The site on this HicB-like antitoxin domain protein, from the Terrabacteria group, sets a helix rich in glutamate beside strands and a loop that expose nonpolar side chains. A binder has to accommodate concentrated negative charge while covering the hydrophobic surface around it. The binder here is an antibody Fv. All structures and binding effects are computed rather than measured, and may be mistaken.

Target sequence: MQKITSNLPLSYYMELKYQIILIPDPSGGYVATIEELPGCLSQGDSIEEALDNIAEAKELWLECTYENKQEIELPRTSGNFERYIIRYI

Starting design: VH: EVQLVESGGGLVQPGGSLRLSCAASGFTLRINYMHWVRQAPGKGLEWVAGIIPKGGRTYYADSVKGRFTISADTSKNTAYLQMNSLRAEDTAVYYCARPLNGQSGILEYWGQGTLVTVSS VL: DIQMTQSPSSLSASVGDRVTITCRASQDSYFGFAWYQQKPGKAPKLLISWEDQLESGVPSRFSGSGSGTDFTLTISSLQPEDFATYYCQQSGLDSSTFGQGTKVEIK

Predicted complex (target, then binder):
């Protein structure tokens, strides 16, 4: 886990590429979450909607955490693109 | 230093209305979720409502849906709970609270609470 | 529609005892789980977030465990200042549910 120890701007964190975890809900739709960002989650009726909503959730999570000077864990996987996986159960 | 101060509690008759305020300091309400949780005398905690001020999304417990309205005035860094059609079972101490990590419902900071008493 | 059942509703124990409080959710949780302590006349205090993460300033005698529908708060050696009521919480995106509480009394 990497912690905030620098004066990097919020924009640096906004550009980071995190893996998105989609969890199908038994009643339909999906919950989306980002494991490195505790409490960063959203939901949607489709994969596309859930992915759109988690993008908004990530922005809010990062902005809030940055302004509160709290720890922001960097992505555990390296890469230049966002990706998602679907996790069952 | 994060602080939350509730105000506006008091005695009200059934069917009446009351507006609670939650003044926030030490953080920016615009980007932080806010929740209201109540506790009836001698009873446990009951989540009541939540708001995401950016985008204006609101959520309510079934017990208050249609009667209570949560809102925020980000220029005053203050959240509100408008309570209409009050019932005796709404008697409780009302807390406002801020989540641990912005969007989570895990509540790190709590106000001191404000008492609402609904009786005839 | 998630119901949280906390057990026991109350208990009495001596200083130094190991205390275990359990919480059961009616459905699997995909969201976070937390434990709170509340002393008389005070607002609740977050003890444990995300099932097992001890919050800053909380003594190491407190621990959390569990997953799915079953969660446990343990106090390894009860101290006089641990007299309080404890609540579990399951948090979701658009809702939240607390357990009914467990009152811990010191003998």
């Amino acid at each position: 886990m990497q912690k905030i120890t620098s004066n990097l701007p919020l924009s640096y964190y906004m550009e980071l590429k995190y893996q998105i975890i989609l969890i199908p809900d038994p009643s339909g739709g999906y919950v989306a979450t980002i494991e490195e960002l505790p409490g960063c989650l959203s939901q949607g009726d489709s994969i596309e909607e859930a992915l759109d909503n988690i993008a908004e959730a990530k922005e809010l999570w990062l902005e809030c955490t940055y302004e509160n000077k709290q720890e922001i864990e960097l992505p555990r996987t390296s890469g230049n693109f966002e990706r998602y996986i679907i996790r069952y159960i | 230093e994060v602080q939350l101060v509730e105000s506006g509690g008091g005695l009200v008759q059934p069917g009446g209305s009351l507006r609670l305020s939650c003044a926030a300091s030490g953080f920016t309400l615009r980007i932080n979720y806010m929740h209201w949780v109540r506790q009836a005398p001698g009873k446990g905690l009951e989540w009541v409502a939540g708001i995401i001020p950016k985008g204006g999304r609101t959520y309510y417990a079934d017990s208050v849906k249609g009667r209570f309205t949560i809102s925020a005035d980000t220029s005053k860094n203050t959240a509100y709970l408008q309570m209409n059609s009050l019932r005796a079972e709404d008697t409780a101490v009302y807390y406002c609270a801020r989540p641990l990590n912005g969007q989570s419902g895990i509540l790190e900071y709590w106000g001191q609470g404000t008492l609402v008493t609904v009786s005839s | 529609d998630i119901q949280m059942t906390q057990s026991p509703s109350s208990l009495s124990a001596s200083v130094g005892d190991r205390v275990t409080i359990t919480c059961r959710a009616s459905q699997d949780s995909y969201f976070g789980f937390a434990w709170y302590q509340q002393k008389p006349g005070k607002a609740p205090k977050l003890l444990i977030s995300w099932e097992d993460q001890l919050e800053s300033g909380v003594p190491s005698r407190f621990s959390g465990s569990g997953s799915g529908t079953d969660f446990t708060l343990t106090i390894s050696s009860l101290q006089p200042e641990d007299f309080a009521t404890y609540y579990c919480q399951q948090s979701g995106l658009d809702s939240s549910t607390f357990g009914q509480g467990t009152k811990v009394e010191i003998k």

Numbering is sequential along each chain and follows no antibody scheme. Binder residues are marked heavy or light, and all others belong to the target. Each step modifies the parent, the best design up to that point.

## Step 1: heavy S104P/light Y30F

Heavy S104 in CDR-H3 grazes target G39, and light Y30 in CDR-L1 rests against I23. Together the substitutions give a large predicted loss, and no reliable pose emerges. Proline may distort the loop, or the tyrosine hydroxyl may matter; the effects cannot be separated.

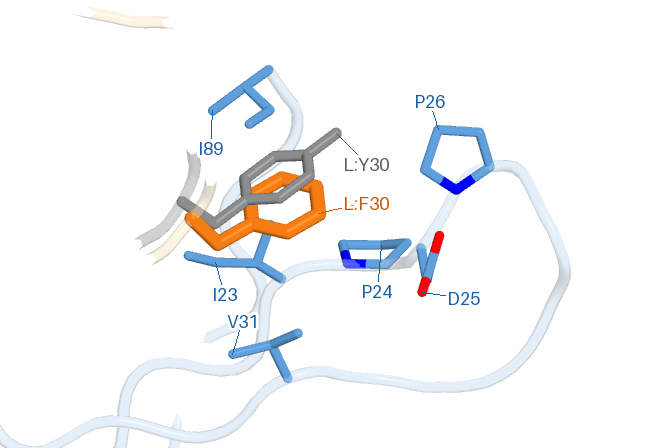
Light Y30F near target I23 and V31, with the old side chain in gray, the new one in orange and target residues in blue. Here and below, any dashes link polar atoms that lie close in one sampled model; the discussion ignores those that don't recur across predictions.

## Step 2: heavy N101P

Heavy N101 in CDR-H3 lies against target P38 and W61. With proline there, the design is a poorer predicted binder and cannot be placed with confidence. Proline removes the backbone NH and restricts the loop, which may be unfavorable in this parent.

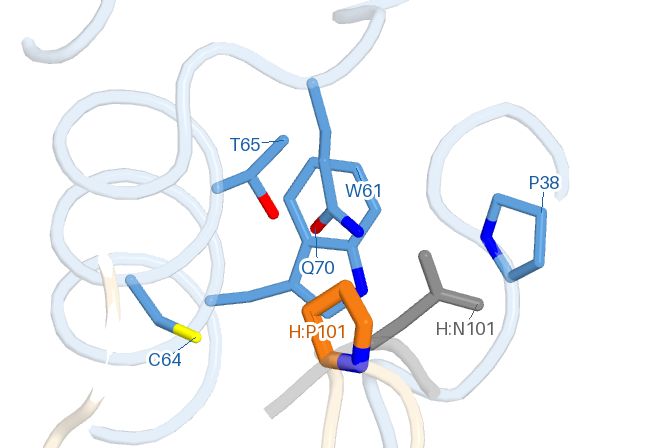
Heavy N101P, overlaid on the parent's pose, near target P38, W61 and C64.

## Step 3: heavy I31K/light F31W

Heavy I31 in CDR-H1 covers E63, C64 and E67 on the target helix, while light F31 in CDR-L1 meets target V31 and L41. The pair is predicted to impair binding severely. No dependable pose shows whether the added charge, the larger ring or both are responsible.

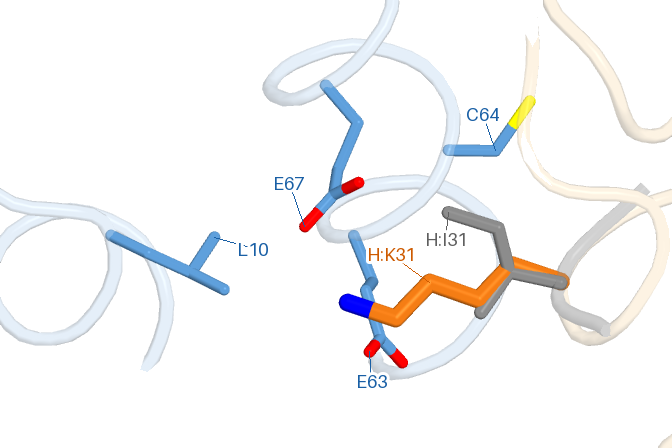
Heavy I31K, overlaid on the parent's pose, beside target E63, C64 and E67.

## Step 4: heavy Q103E

Heavy Q103 in CDR-H3 contacts target A57. Exchanging its amide for a carboxylate brings a predicted loss and leaves the pose uncertain. Since the shape hardly changes, the likely cost is negative charge close to an acidic helix.

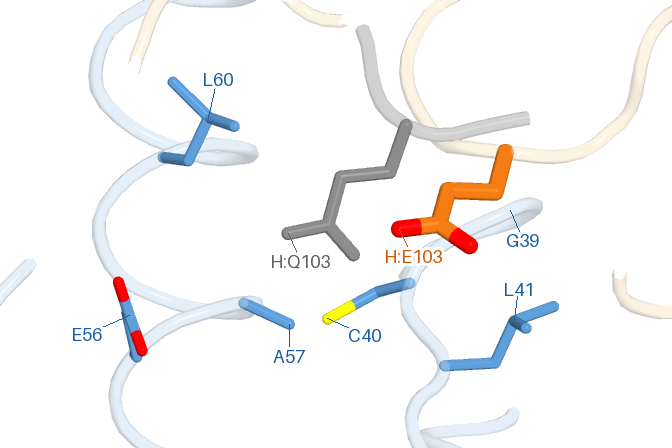
Heavy Q103E near target L41, E56, A57 and L60.

## Step 5: heavy G55Y/N101P

Heavy G55 in CDR-H2 has no steady contact, and heavy N101 touches target P38 and W61. This combination is a far better predicted binder than the starting design and becomes the parent.

Heavy Y55 lies across E56 and L60 and hydrogen bonds to E59, while heavy P101 sits against W61 and C64. The heavy T28 backbone gains a hydrogen bond to E67. In exchange, heavy R30 loses its salt bridge to E63, heavy I31 its contact with C64, and heavy N32 its hydrogen bond to N68. Only the tyrosine distinguishes this variant from that of step 2, so it probably drives the gain, offering a ring to the leucine and a hydroxyl to the glutamate. Whether the proline helps alongside it is untested.

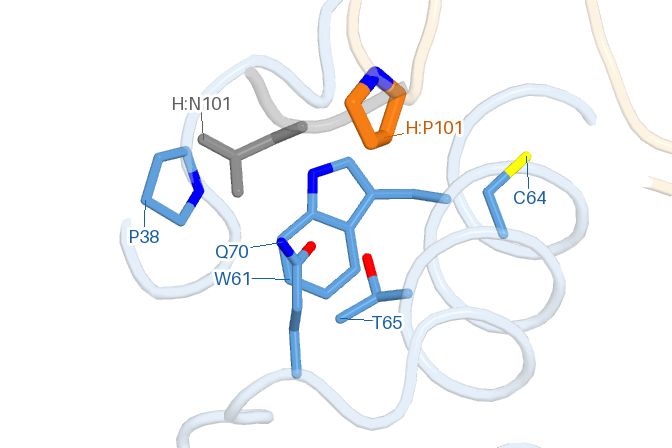
Heavy N101P beside target P38, W61 and C64.

## Step 6: heavy I31V

In the new parent, heavy I31 touches target E63 and E67. Shortening it to valine leaves predicted binding essentially unchanged, and the parent is retained. Valine contacts E63 and C64, heavy R30 regains its salt bridge to E63, and the heavy T28 backbone bond to E67 disappears. A smaller branched, nonpolar side chain apparently serves about as well.

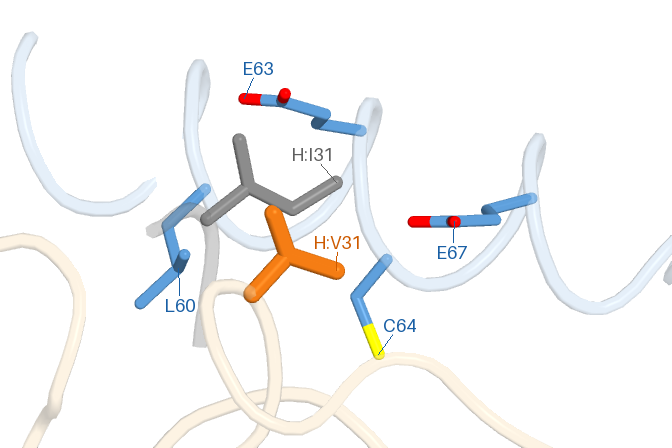
Heavy I31V next to target E63, C64 and E67.

## Step 7: heavy I31R

The same isoleucine, against target E63 and E67, now becomes arginine. The result is a predicted loss. Arginine keeps those contacts and adds a salt bridge to E67, and heavy Q103 reaches L41. The heavy T28 backbone bond is lost, but valine loses it without penalty, so the contacts do not explain the outcome. A long, charged side chain may be costly to confine here.

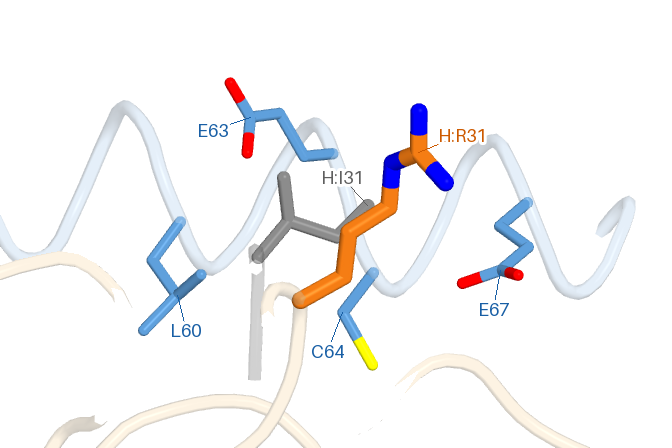
Heavy I31R next to target E63, C64 and E67.

## Step 8: heavy R57P

Heavy R57 in CDR-H2 forms a salt bridge with target E56. Proline in its place is predicted to impair binding greatly. It makes no lasting contact, heavy K54 loses its hold on E59 and L60, and the heavy T28 backbone releases E67. New contacts from heavy N32 to N68 and heavy I52 to L60 do not compensate. Removing the charge pair probably matters, and proline may also reshape the loop.

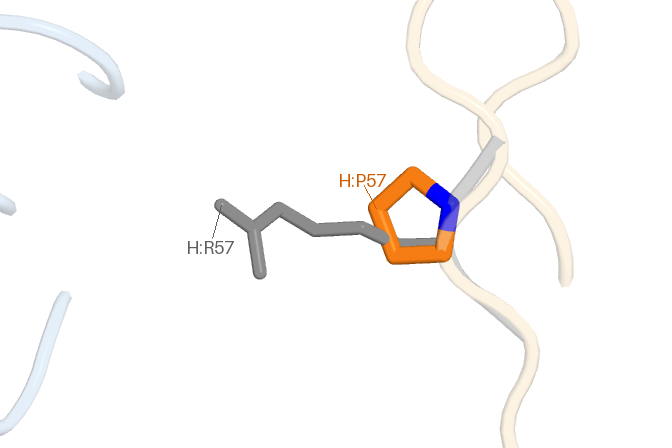
Heavy R57P, with the parent overlaid on the variant's pose and no target residue near enough to draw.

## Step 9: heavy R57D

Aspartate reverses the charge of heavy R57, the partner of target E56. A large predicted loss follows, with no trustworthy pose. Repulsion between carboxylates is plausible, and together with step 8 this suggests that the position needs its positive charge.

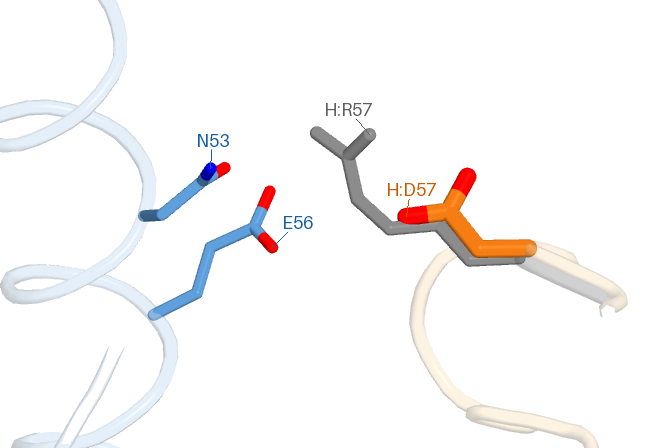
Heavy R57D, overlaid on the parent's pose, near target N53 and E56.

## Step 10: heavy I52L/K54H

In CDR-H2, heavy I52 only brushes target L60, whereas heavy K54 lies against it and forms salt bridges with E59 and E63. The variant is a poorer predicted binder. Both new residues contact L60, but histidine makes no salt bridge. Among other shifts, heavy Y33 leaves L60 and heavy P101 leaves C64, while heavy R30 pairs with E63. Trading lysine for a mostly neutral ring is a likely cause, although the leucine may contribute.

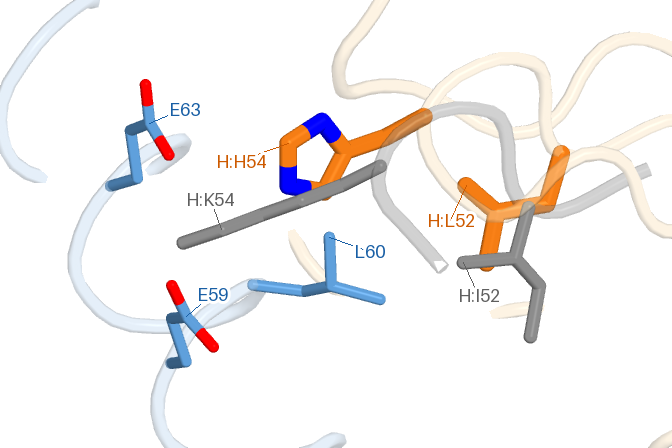
Heavy I52L/K54H facing target E59, L60 and E63.

## Step 11: heavy K54R

Arginine preserves the charge with which heavy K54 engages target E59 and E63 while resting on L60. The substitution is predicted to impair binding. The salt bridges persist, but the L60 contact does not. Charge alone therefore seems insufficient, and the slimmer lysine may fit better over the leucine.

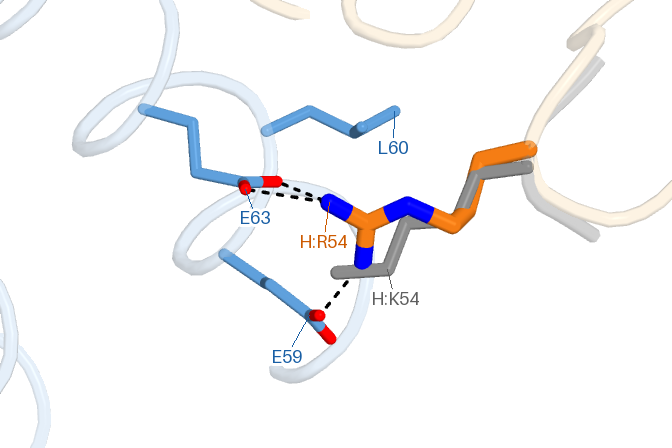
Heavy K54R facing target E59, L60 and E63.

## Step 12: heavy G102Y/light F31Q

Heavy G102 in CDR-H3 lightly touches target G39 and W61, and light F31 covers the strand residues L41, S42 and Q43. Replacing both yields a far poorer predicted binder. Heavy Y102 meets W61, heavy P101 loses C64, and light Q31 offers only a hydrogen bond to Q43. Lost aromatic cover on the strand, crowding in CDR-H3 or both could account for this.

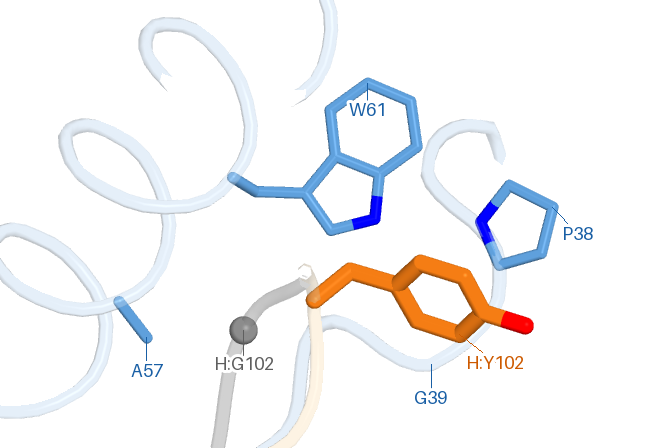
Heavy G102Y among target P38, G39, A57 and W61.

## Step 13: heavy Y55W/G102D

Heavy Y55 contacts target E56 and L60 and hydrogen bonds to E59; heavy G102 skims G39 and W61. The predicted loss from this pair is large. Tryptophan covers the same stretch of helix without the hydrogen bond, and aspartate settles against G39. Light W50 loses G39, and the heavy T28 backbone bond to E67 breaks. Either the missing hydroxyl or an acid at a largely nonpolar patch may be responsible.

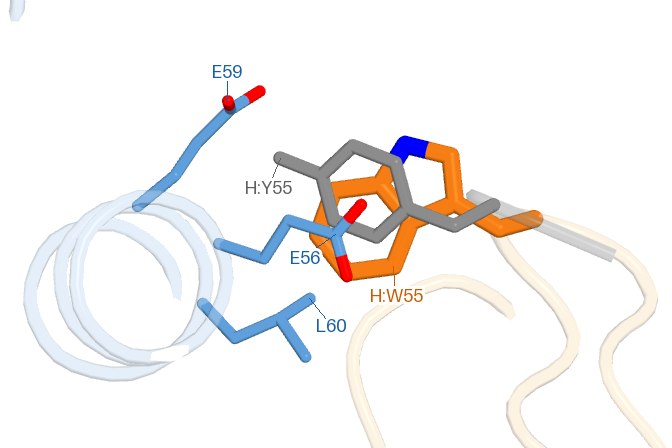
Heavy Y55W against target E56, E59 and L60.

## Step 14: heavy Y33F/R98A

Heavy Y33 in CDR-H1 rests on target L60, and heavy R98 at the base of CDR-H3 just reaches N68. These substitutions are predicted to impair binding strongly. Neither new residue holds a steady contact, and the heavy T28 backbone lets go of E67, although heavy R30 and heavy I31 regain E63 and C64, respectively. The hydroxyl or the arginine may help support the loops, a role that target contacts would not reveal.

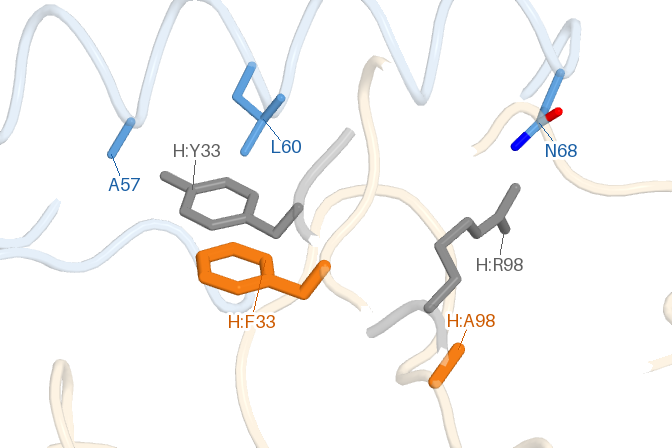
Heavy Y33F/R98A with target A57, L60 and N68.

## Step 15: heavy N32Y

Heavy N32 in CDR-H1 makes only glancing contact with target C64 and E67. Tyrosine produces a predicted gain, and this variant becomes the parent. Heavy Y32 lies against C64 and hydrogen bonds to N68, and heavy I31 also recovers C64. The longer side chain probably fills space at this end of the helix, combining nonpolar cover with a polar tip.

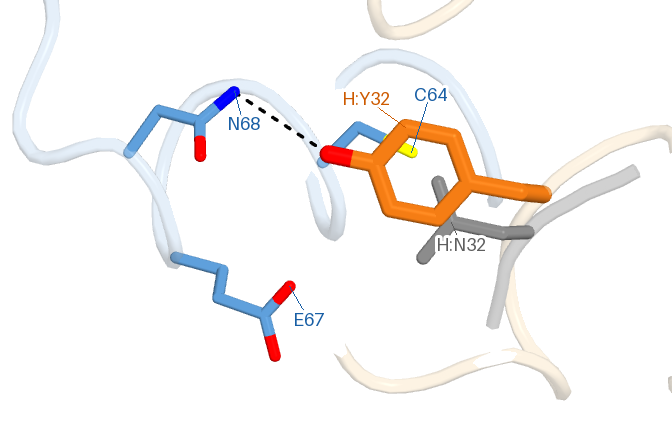
Heavy N32Y beside target C64, E67 and N68.

## Step 16: heavy Y55N/G102W

Heavy Y55 engages target E56, E59 and L60, while heavy G102 sits at the edge of G39, C40, W61 and C64. The double substitution gives a much poorer predicted binder with no reliable pose. Asparagine may cover too little of the helix, and tryptophan may not fit where glycine does; neither is tested alone.

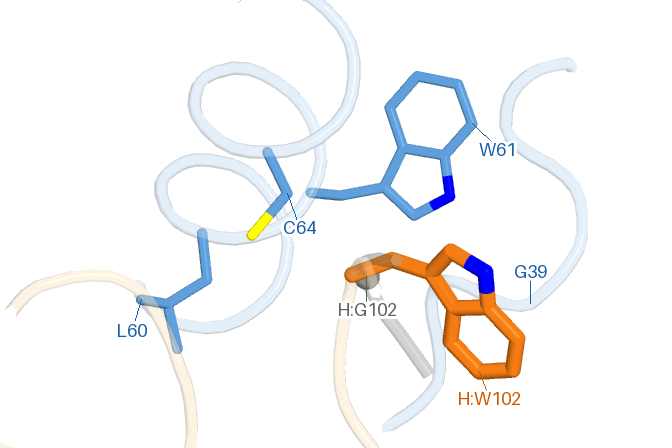
Heavy G102W among target G39, L60, W61 and C64.

## Step 17: light L93Y

Light L93 in CDR-L3 touches target Q43. Changing it to tyrosine leads to a predicted loss. The ring contacts S42 as well as Q43, and heavy I31 picks up E67, so the contacts offer no clear explanation.

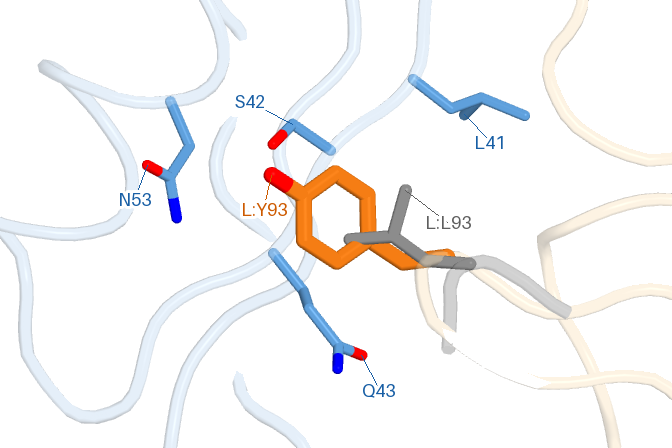
Light L93Y near target L41, S42, Q43 and N53.

## Step 18: heavy T28N/Y55R

Heavy T28 in CDR-H1 hydrogen bonds to target E67 through its backbone and side chain, and heavy Y55 spans E56, E59 and L60. The outcome is a large predicted loss. Asparagine scarcely reaches E67. Arginine keeps E56 and forms a salt bridge with E59 but leaves L60, and heavy R30 pairs with E63. The new charge pairs apparently cannot replace the lost hydrogen bonds and aromatic packing, though the share of each substitution is unknown.

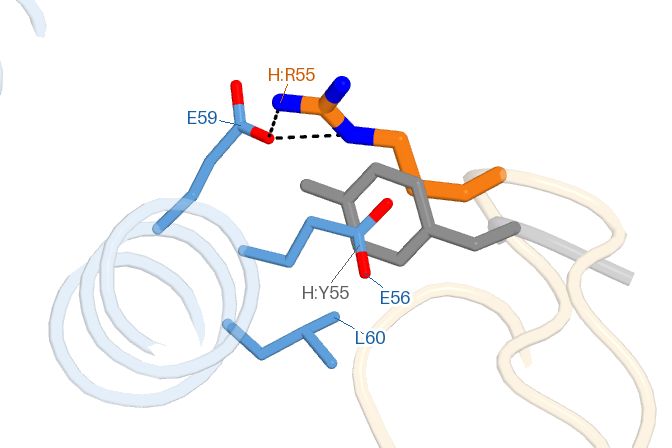
Heavy Y55R near target E56, E59 and L60.

## The resulting design and the site's preferences

The best design comes from step 15. It carries heavy N32Y/G55Y/N101P with an unchanged light chain, and is a far better predicted binder than the start.

Final design: VH: EVQLVESGGGLVQPGGSLRLSCAASGFTLRIYYMHWVRQAPGKGLEWVAGIIPKYGRTYYADSVKGRFTISADTSKNTAYLQMNSLRAEDTAVYYCARPLPGQSGILEYWGQGTLVTVSS VL: DIQMTQSPSSLSASVGDRVTITCRASQDSYFGFAWYQQKPGKAPKLLISWEDQLESGVPSRFSGSGSGTDFTLTISSLQPEDFATYYCQQSGLDSSTFGQGTKVEIK

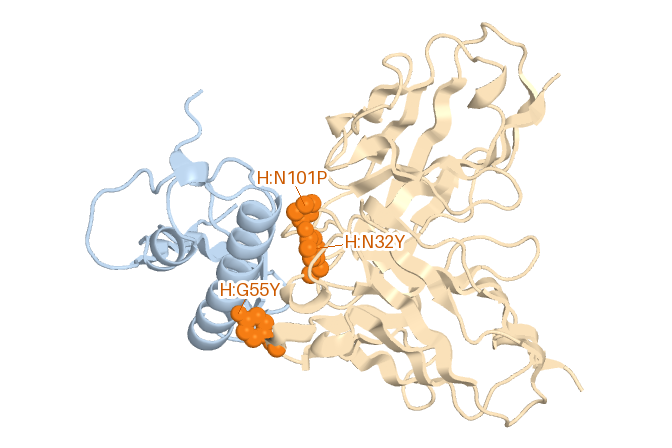
The whole final complex, with the target in pale blue, the binder in pale orange and side chains that differ from the start as orange spheres.

Along the target helix, the predictions favor side chains that combine packing with a polar interaction: tyrosine at heavy 55 for L60 and E59, tyrosine at heavy 32 for C64 and N68, and lysine at heavy 54 for L60, E59 and E63. They also favor arginine at heavy 57 opposite E56, and isoleucine or valine at heavy 31. Heavy T28 bonds to E67 and heavy Y33 covers L60, while light Y30, light F31, light W50 and light L93 lay aromatic and aliphatic surface over the target's strands and loop. Of these supporting positions, only light 93 is tested alone, and it favors leucine over tyrosine.

The predictions disfavor acids at heavy 57 and heavy 103, proline at heavy 57, and arginine at heavy 31 or heavy 54. Glycine is the safer choice at heavy 102, although every replacement there comes with another substitution. Despite the target's acidity, an added salt bridge does not ensure a predicted gain: the favored designs meet the glutamates while keeping the nonpolar surface between them covered.